The target is Protein PHLOEM PROTEIN 2-LIKE A9-like, from Cucumis melo.

Target sequence: MFTKFILITLHRKDPKSAVQLLQVSWLEVTCSTDKVEAGKTYKVGFNVSLQPDAFGWDDVEVFIMAKVGKKGNYFFKKTNLGKRSTSTKKFSVPDEGNLEIEIVAPQSSPGDCGLYFGLYEVWSGKWKGGLQIHDAFVEKVQTPI

Starting minibinder sequence: QIFRPGEDLEDVIDRRFEEVLKGMSDEERVQLRKMNKERKKLEAAKLAGKLPNNIRIFARQPQ

Predicted complex (target, then binder):
């Protein structure tokens, strides 16, 4: 059995860059930022696409997860990427409702308002592939007046 | 359920990672624990400086 783990950093100041994931059985895609306003609500996620040879996504749930503060609790949404296997266009995940999070520090660590989020498939152990990771997004939710 | 009582996401990931290691040789376990330690160092370094606006990918691939 010949496998390896890899660790890749994608710099977001080069928007032409994307990471092509040909075949994986464990996937973590993570991002964090402190460029958020305390008390505001943000929508978070990832911009991705599936190649024509994408496979293995039909029967797995991909989790998009977010927390405020290192010691904060996670909120999450699920996405099934297999529903998108007939198109190579970019799309945002989660795609069945937004993952929205209010910037409120944990009581155990006041002032720790960093936003941490990620895309995870670390449960199935199944081979899947043909996924491109293009970017991450953090967008303030407009609050009606 | 993905989460057991009292587990956060890092606890789930650690538990799943140890399950993966059970299928490995001793030499592979040493190498994979080293990679996981590097992953965790990068997570810890986020709090020591400004949080970088980078995307990091940690993945298991075929050889």
């Amino acid at each position: 059995m010949f496998t390896k783990f890899i660790l890749i950093t994608l710099h977001r100041k080069d928007p032409k860059s994307a990471v092509q994931l040909l075949q994986v059985s464990w996937l973590e895609v993570t991002c964090s930022t402190d460029k958020v306003e305390a008390g505001k609500t943000y929508k978070v996620g990832f911009n991705v696409s599936l190649q024509p040879d994408a496979f293995g996504w039909d029967d797995v749930e991909v989790f998009i997860m977010a927390k405020v503060g290192k010691k904060g609790n996670y909120f999450f949404k699920k996405t099934n990427l297999g529903k998108r296997s007939t198109s190579t266009k970019k799309f945002s995940v989660p795609d069945e409702g937004n993952l929205e999070i209010e910037i409120v520090a944990p009581q155990s660590s006041p002032g720790d308002c960093g936003l941490y989020f990620g895309l995870y498939e670390v449960w199935s152990g199944k081979w899947k592939g043909g996924l491109q990771i293009h970017d991450a997004f953090v967008e303030k939710v407009q609050t009606p007046i | 359920q993905i989460f057991r009582p009292g587990e956060d996401l890092e606890d789930v990931i650690d538990r799943r990672f140890e399950e993966v290691l059970k299928g490995m040789s001793d030499e592979e376990r040493v190498q994979l624990r080293k990679m996981n330690k590097e992953r965790k160092k990068l997570e810890a370094a986020k709090l020591a400086g400004k949080l970088p606006n980078n995307i990091r990918i940690f993945a298991r691939q075929p050889q």

All structures and outcomes here are computed by a model, and none has been tested experimentally.

How does Phe3Lys/Leu47Val/Arg56Glu compare with the starting design?

It ranks far worse. In the starting binder, loop residue Phe3 touches target Met65, Leu47 in the second helix meets target Lys70 and Tyr116, and strand residue Arg56 pairs its backbone with target Thr30. The variant cannot be placed reliably on the target, so the damage cannot be traced to one edit.

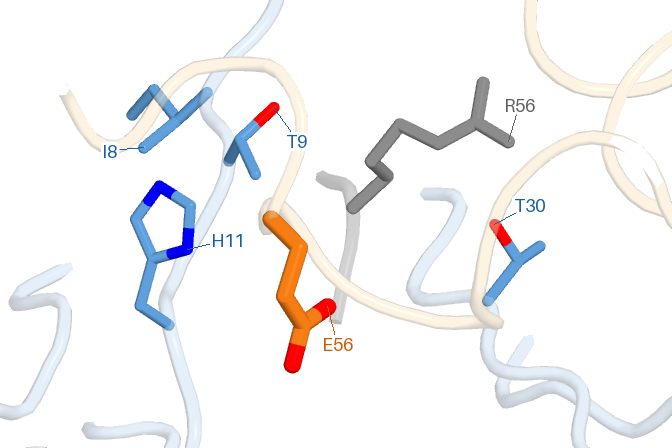
Arg56Glu overlaid on the earlier pose near target Thr9, His11 and Thr30, with the old side chain gray, the new one orange and target residues blue. Dashes in these pictures mark polar contacts in a single prediction; only those that persist from model to model count as bonds in the text.

What does Gly23Trp/Ile55Tyr do to the starting design?

Predicted affinity falls sharply, and no dependable complex emerges. Gly23, in the binder's first helix, has no lasting target contact, whereas Ile55 pairs its backbone with target Leu10 and nestles against Arg12, Asp135 and Ala136. Tyrosine may be too large for that space, though the new tryptophan could also contribute.

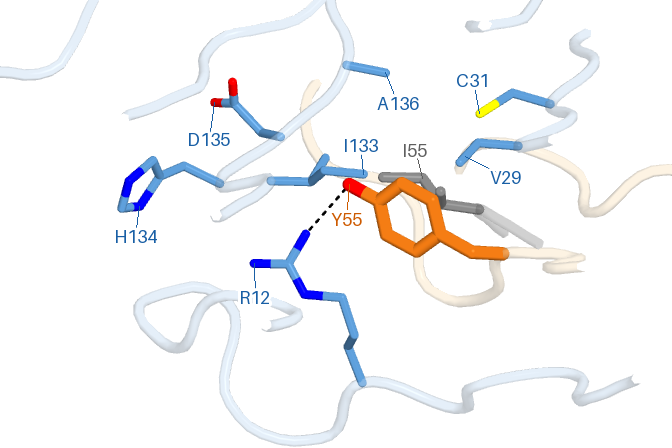
Ile55Tyr among target Arg12, Cys31, Asp135 and Ala136.

How does Leu32Ile/Arg39Glu/Arg56Phe fare?

This variant ranks far below the start, with its position uncertain. Originally, the binder's second helix sets Leu32 against target Phe5 and Arg39 in a salt bridge with target Glu28. Reversing that charge plausibly turns attraction into repulsion, but its effect is not separated from the other edits.

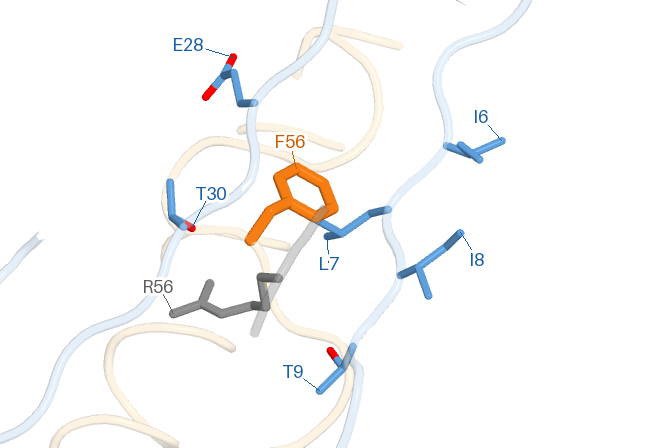
Arg56Phe overlaid on the earlier pose, near target Leu7, Thr9, Glu28 and Thr30.

What follows from Ile13Lys alone, in the first helix?

Predicted affinity falls steeply. Binder Ile13 lies against the aromatic rings of target Trp26 and Tyr120. The lysine variant has no trustworthy placement, but a likely explanation is the cost of burying a charge where a hydrophobic side chain fits.

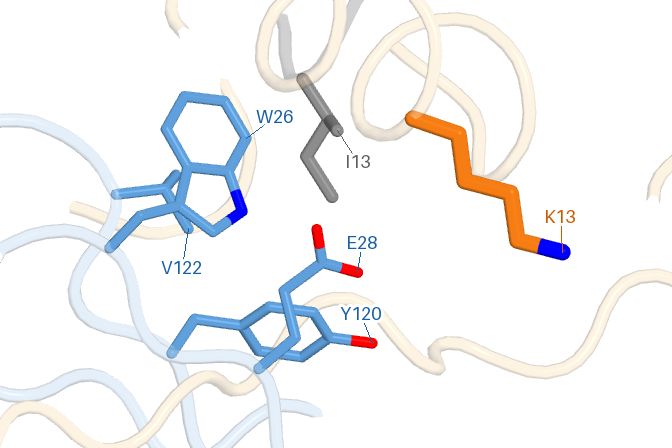
Ile13Lys overlaid on the earlier pose, beside target Trp26, Glu28, Tyr120 and Val122.

Where does Arg16His/Arg56Ile/Pro62Tyr rank against the start?

It ranks far better and becomes the best design so far. In the first helix, His16 stays against target Trp26 and Trp123 but loses arginine's hydrogen bonds to the target backbone. Binder Ile56 retains the backbone bond to target Thr30, and its branched side chain generally suits a strand. Further along, Tyr62 keeps proline's contacts with target Gln23 and Trp127, adding contact with Met1 and a backbone bond to Gln23. This comparison alone cannot apportion the gain.

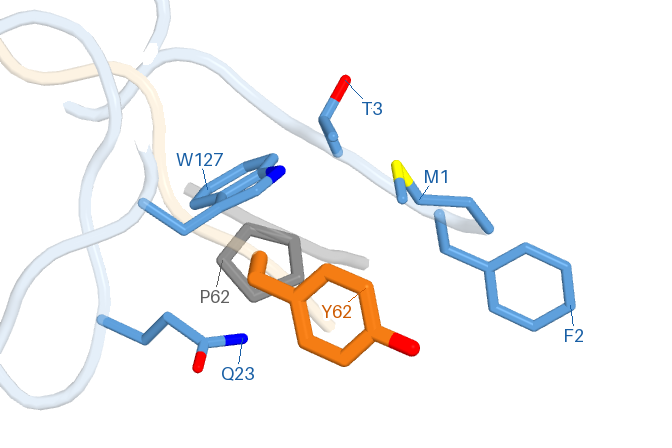
Pro62Tyr beside target Met1, Gln23 and Trp127.

With those edits carried forward, what does Lys46Met/Asn54Tyr do?

Predicted affinity rises, and both edits are kept. In the second helix, Met46 gives up lysine's hydrogen bond to target Thr30, but lies along Thr30, Cys31, Ser32 and Tyr116 and bonds to Ser32 through its backbone. Binder Tyr54 stays by target Thr9 and trades a hydrogen bond to His11 for packing against it. Broader packing at either site may be responsible.

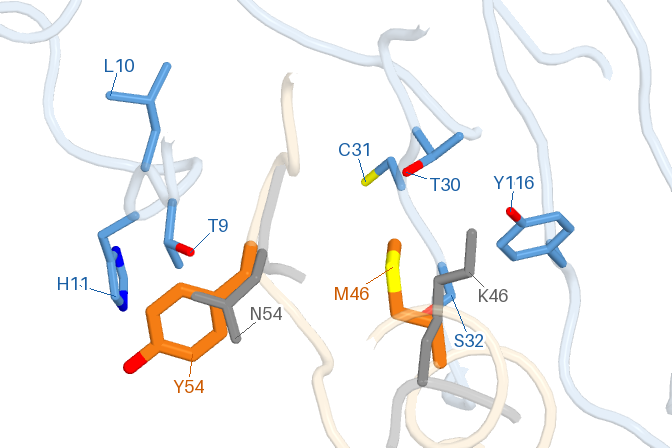
Asn54Tyr and Lys46Met with target Thr9, His11, Thr30, Cys31, Ser32 and Tyr116.

What happens when Leu47Phe is added?

The variant ranks worse. Binder Leu47 here touches target Lys67 and Tyr116, and phenylalanine keeps both while also reaching Lys70. Elsewhere some contacts form, while binder Tyr54 leaves target Thr9. The ring may fit awkwardly, but the contacts do not clearly explain the decline.

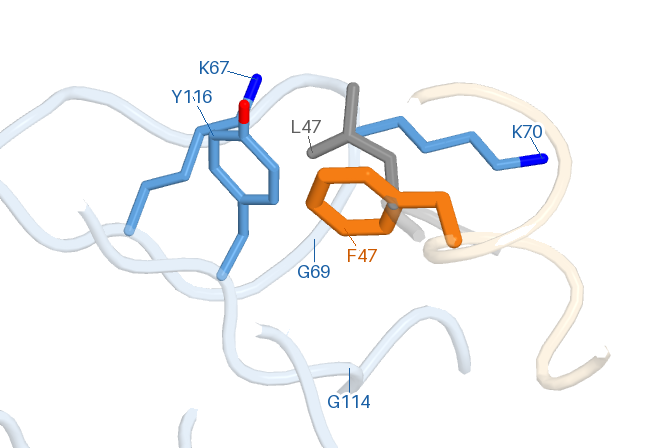
Leu47Phe near target Lys67, Lys70 and Tyr116.

How does the design respond to Phe58His/Ala59Pro, in the middle of its strand?

Predicted affinity falls a long way, and the modelled arrangement becomes unreliable. Binder Phe58 normally rests on target Phe5, Leu7, Trp26 and Glu28, while its neighbour Ala59 pairs with the backbone of target Ile6. Histidine is more polar than phenylalanine, and proline lacks the amide hydrogen used in strand pairing, so either could be disruptive.

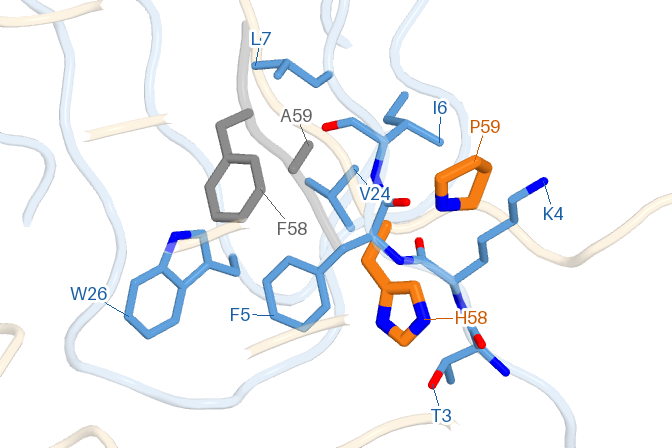
Phe58His and Ala59Pro overlaid on the earlier pose, with target Phe5, Ile6, Leu7 and Trp26.

What is the effect of Tyr62Pro, which restores the starting residue?

The ranking is about the same, and Tyr62 stays. Proline still touches target Gln23 and Trp127, but loses Met1 and the backbone bond to Gln23. Those extra contacts apparently matter little, which suggests that the earlier gain owes more to Arg16His or Arg56Ile.

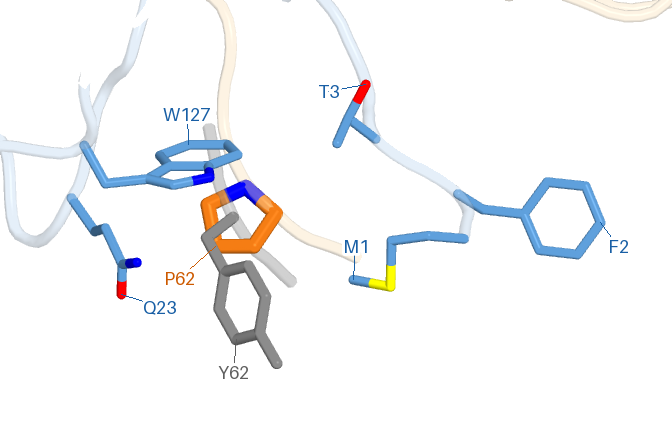
Tyr62Pro beside target Met1, Gln23 and Trp127.

What about His16Arg/Met46Arg/Tyr62Pro?

Predicted affinity holds roughly steady, and the edits are not adopted. Binder Arg16 regains its bonds to the backbone of target Val122 and Trp123. Arg46 of the binder covers much the same patch as methionine and bonds to the backbone of target Cys31, while proline again sheds tyrosine's extra contacts. With positions 16 and 62 both reverted, Arg56Ile looks the likeliest source of the earlier large gain, though it is not tested alone.

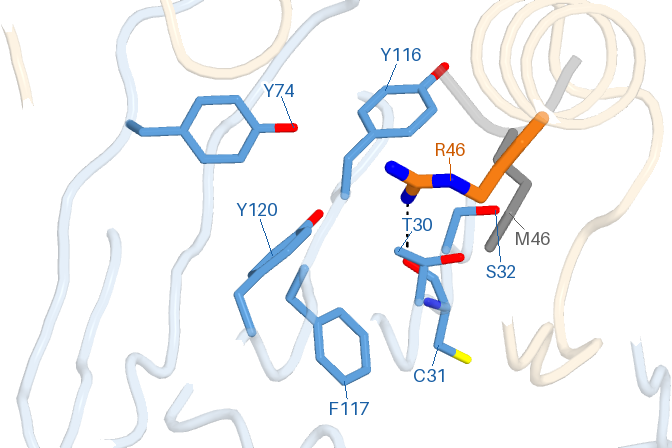
Met46Arg with target Thr30, Cys31, Ser32 and Tyr116.

How does Leu32Ala, in the second helix, compare with the best design so far?

It ranks better and is carried forward. Alanine still touches target Phe5, and the surroundings adjust: binder Met24 replaces binder Val20 against that ring, and binder Glu28 gains a hydrogen bond to the backbone of target Thr3. The smaller side chain may let the helix settle more comfortably on the target.

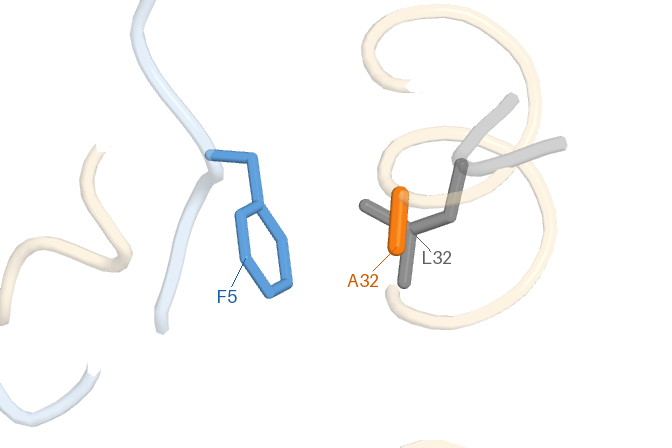
Leu32Ala next to target Phe5.

What comes of the binder edits Glu28Ile/Asn53Gly/Ile56Phe?

A large fall in predicted affinity follows. Binder Ile28 only grazes target Thr3, losing glutamate's hydrogen bonds to it and its contact with Phe2. Binder Gly53 and Phe56 keep their backbone bonds to target Arg12 and Thr30, and the new ring reaches target Thr9. The lost hydrogen bonds and the replacement of a strand-favoring isoleucine are both plausible causes.

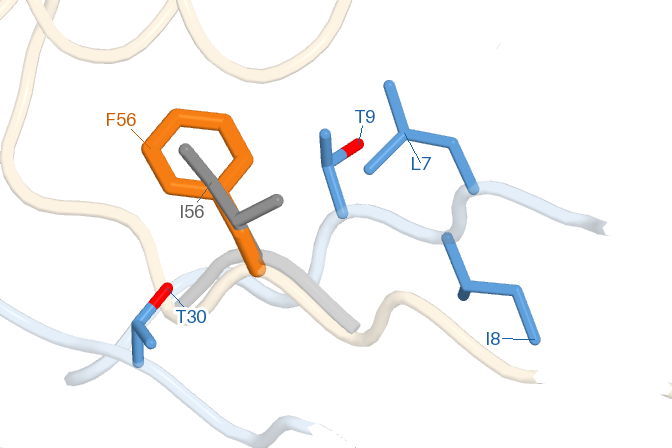
Ile56Phe near target Leu7, Ile8, Thr9 and Thr30.

Where does Tyr54Gln, at the start of the strand, rank?

It comes out about level, and Tyr54 is retained. Glutamine lies against target His11 as tyrosine does, so this contact does not seem to require an aromatic ring.

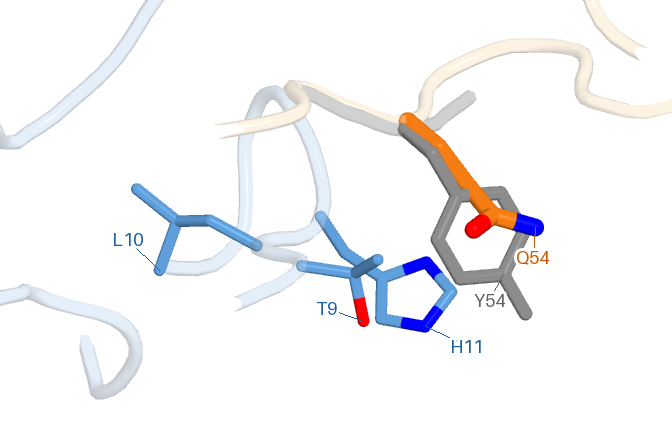
Tyr54Gln with target Thr9, Leu10 and His11.

What does Phe58Lys do on its own?

It ranks far worse. Lysine preserves the backbone bond to target Glu28, adds a salt bridge with it and still touches Phe5 and Trp26, but no longer reaches Leu7. The charge pair apparently cannot make up for removing a broad nonpolar ring from this hydrophobic patch.

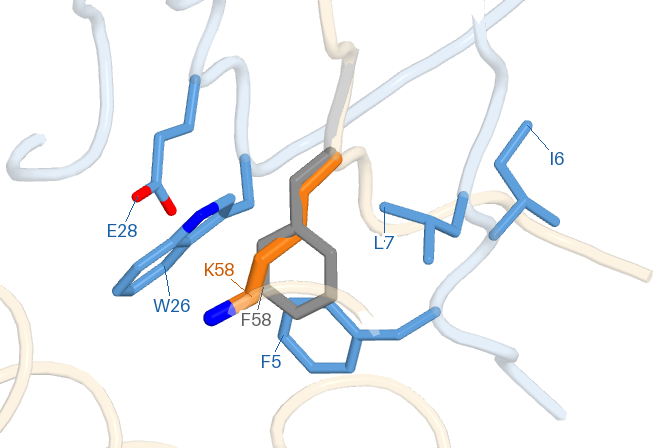
Phe58Lys among target Phe5, Leu7, Trp26 and Glu28.

How does Leu47Glu affect the design?

Predicted affinity is essentially unchanged, and Leu47 stays. Glutamate remains against target Tyr116 but loses the backbone hydrogen bond to it and the contact with Lys70. Nearby, binder Glu43 gains a hydrogen bond to target Thr30 while approaching the like charge of target Glu28. Position 47 seems to accept a charge more readily than a phenylalanine ring.

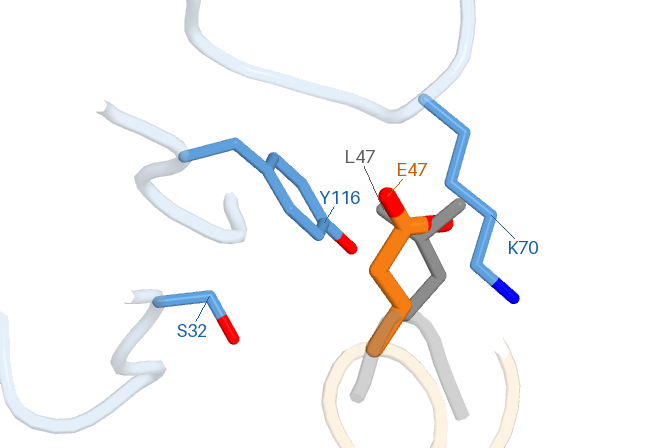
Leu47Glu near target Ser32, Lys70 and Tyr116.

What is the result of Phe17Asn/Arg39Ile/Gln63Met?

The variant ranks far worse and has no convincing placement. Before the edits, Phe17 in the binder's first helix covers target Phe5 and Trp26, binder Arg39 touches target Leu7 and forms the salt bridge with Glu28, and the binder's terminal Gln63 lies along target Phe2, Thr3 and Lys4. Losing the ring or the salt bridge could be costly, but neither loss is isolated.

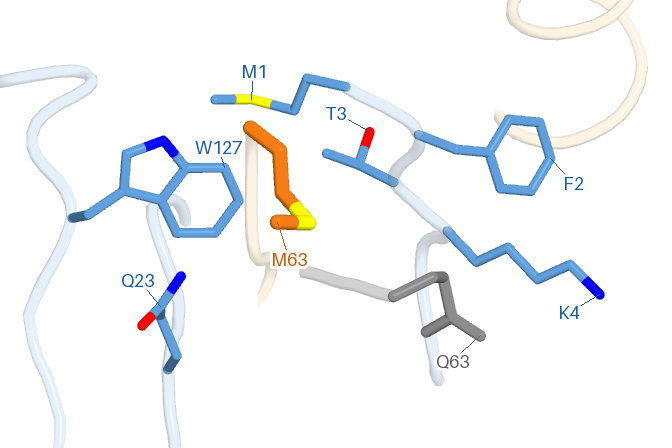
Gln63Met overlaid on the earlier pose, beside target Met1, Phe2, Thr3 and Lys4.

How does Asn53Gly, in the loop before the strand, fare by itself?

The ranking hardly moves, and Asn53 is kept. Glycine loses contact with target Lys13, preserves the backbone bond to Arg12 and adds one to Ser32. The side chain looks dispensable, which points to Glu28Ile, Ile56Phe or both as the trouble in the earlier variant containing this edit.

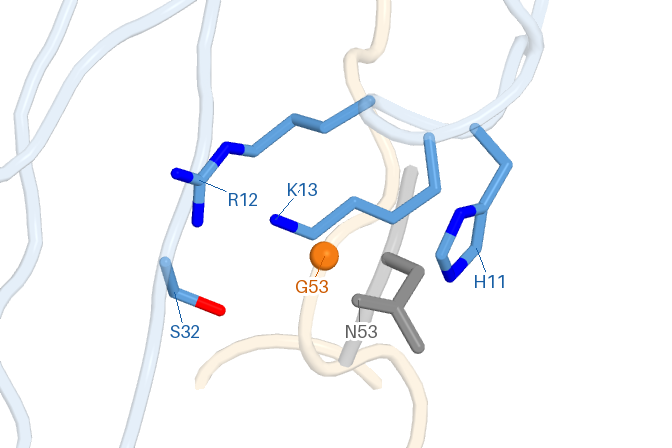
Asn53Gly with target His11, Arg12, Lys13 and Ser32.

What happens with Phe3Asn/Ala32Met/Leu47Val?

Predicted affinity falls heavily. Binder position 3 only brushes the target before and after, though its neighbour Ile2 loses target Phe63 and Trp123. Binder Met32 touches target Lys4 and Phe5 while binder Met24 leaves that ring, and binder Val47 retains only its packing with target Tyr116. Crowding at position 32 would fit the benefit of alanine there, but any of these edits may contribute.

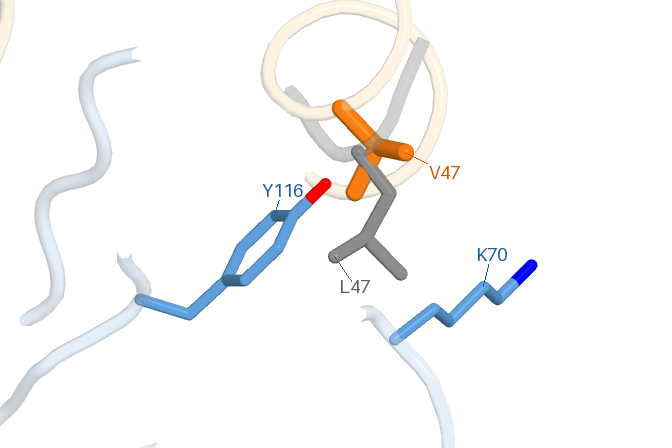
Leu47Val beside target Lys70 and Tyr116.

Where do the binder edits Leu9Val/Glu28Leu/Tyr62Asp place the design?

It ranks worse than the best design so far. In the first helix, the shorter Val9 keeps target Met65 and Tyr74 but loses Tyr120. Binder Leu28 touches target Phe5 in place of glutamate's hydrogen bonds to Thr3. Binder Asp62 preserves tyrosine's contacts and adds a hydrogen bond to target Gln23, so the losses at positions 9 and 28 seem the likelier causes.

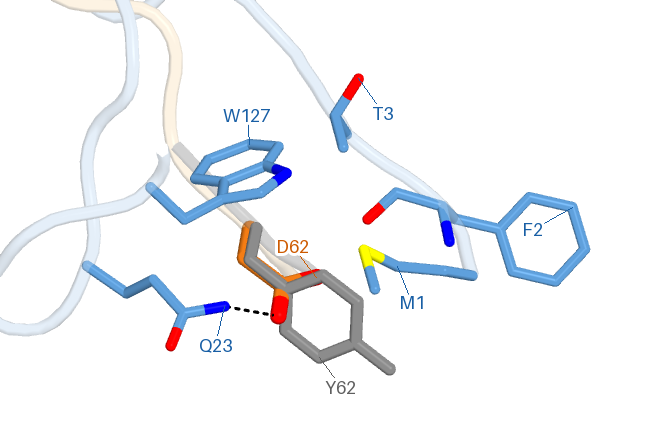
Tyr62Asp beside target Met1, Gln23 and Trp127.

The best design overall carries Arg16His/Leu32Ala/Lys46Met/Asn54Tyr/Arg56Ile/Pro62Tyr and ranks far better than the start.

Final sequence: QIFRPGEDLEDVIDRHFEEVLKGMSDEERVQARKMNKERKKLEAAMLAGKLPNYIIIFARQYQ

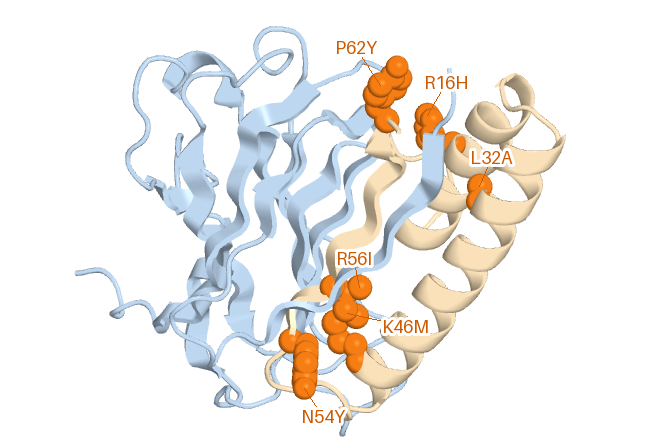
The whole final complex, with the target pale blue, the binder pale orange and side chains that differ from the start as orange spheres.

For this target, the predictions favor a binder whose strand, from about position 55 to the end of the chain, pairs with the target backbone, while its helices help cover the hydrophobic surface around target Phe5, Leu7, Trp26 and Tyr120. The clearest preferences are for nonpolar residues at binder positions 13 and 58, here isoleucine and phenylalanine, and for a small residue at 32. Combined edits give less direct support to isoleucine at 55 and 56, phenylalanine at 17, leucine at 9, arginine at 39 opposite target Glu28, and glutamate at binder position 28 to hydrogen-bond with target Thr3.

Binder positions 16, 46, 53, 54 and 62 appear to allow alternatives, and 47 takes leucine or glutamate. The predictions argue against lysine at 13 or 58 and phenylalanine at 47 and, less certainly, against proline in mid-strand, a bulky ring at 55 or 56, or removal of the positive charge at 39. They favor preserving the hydrophobic centre and the strand pairing over simply adding contacts.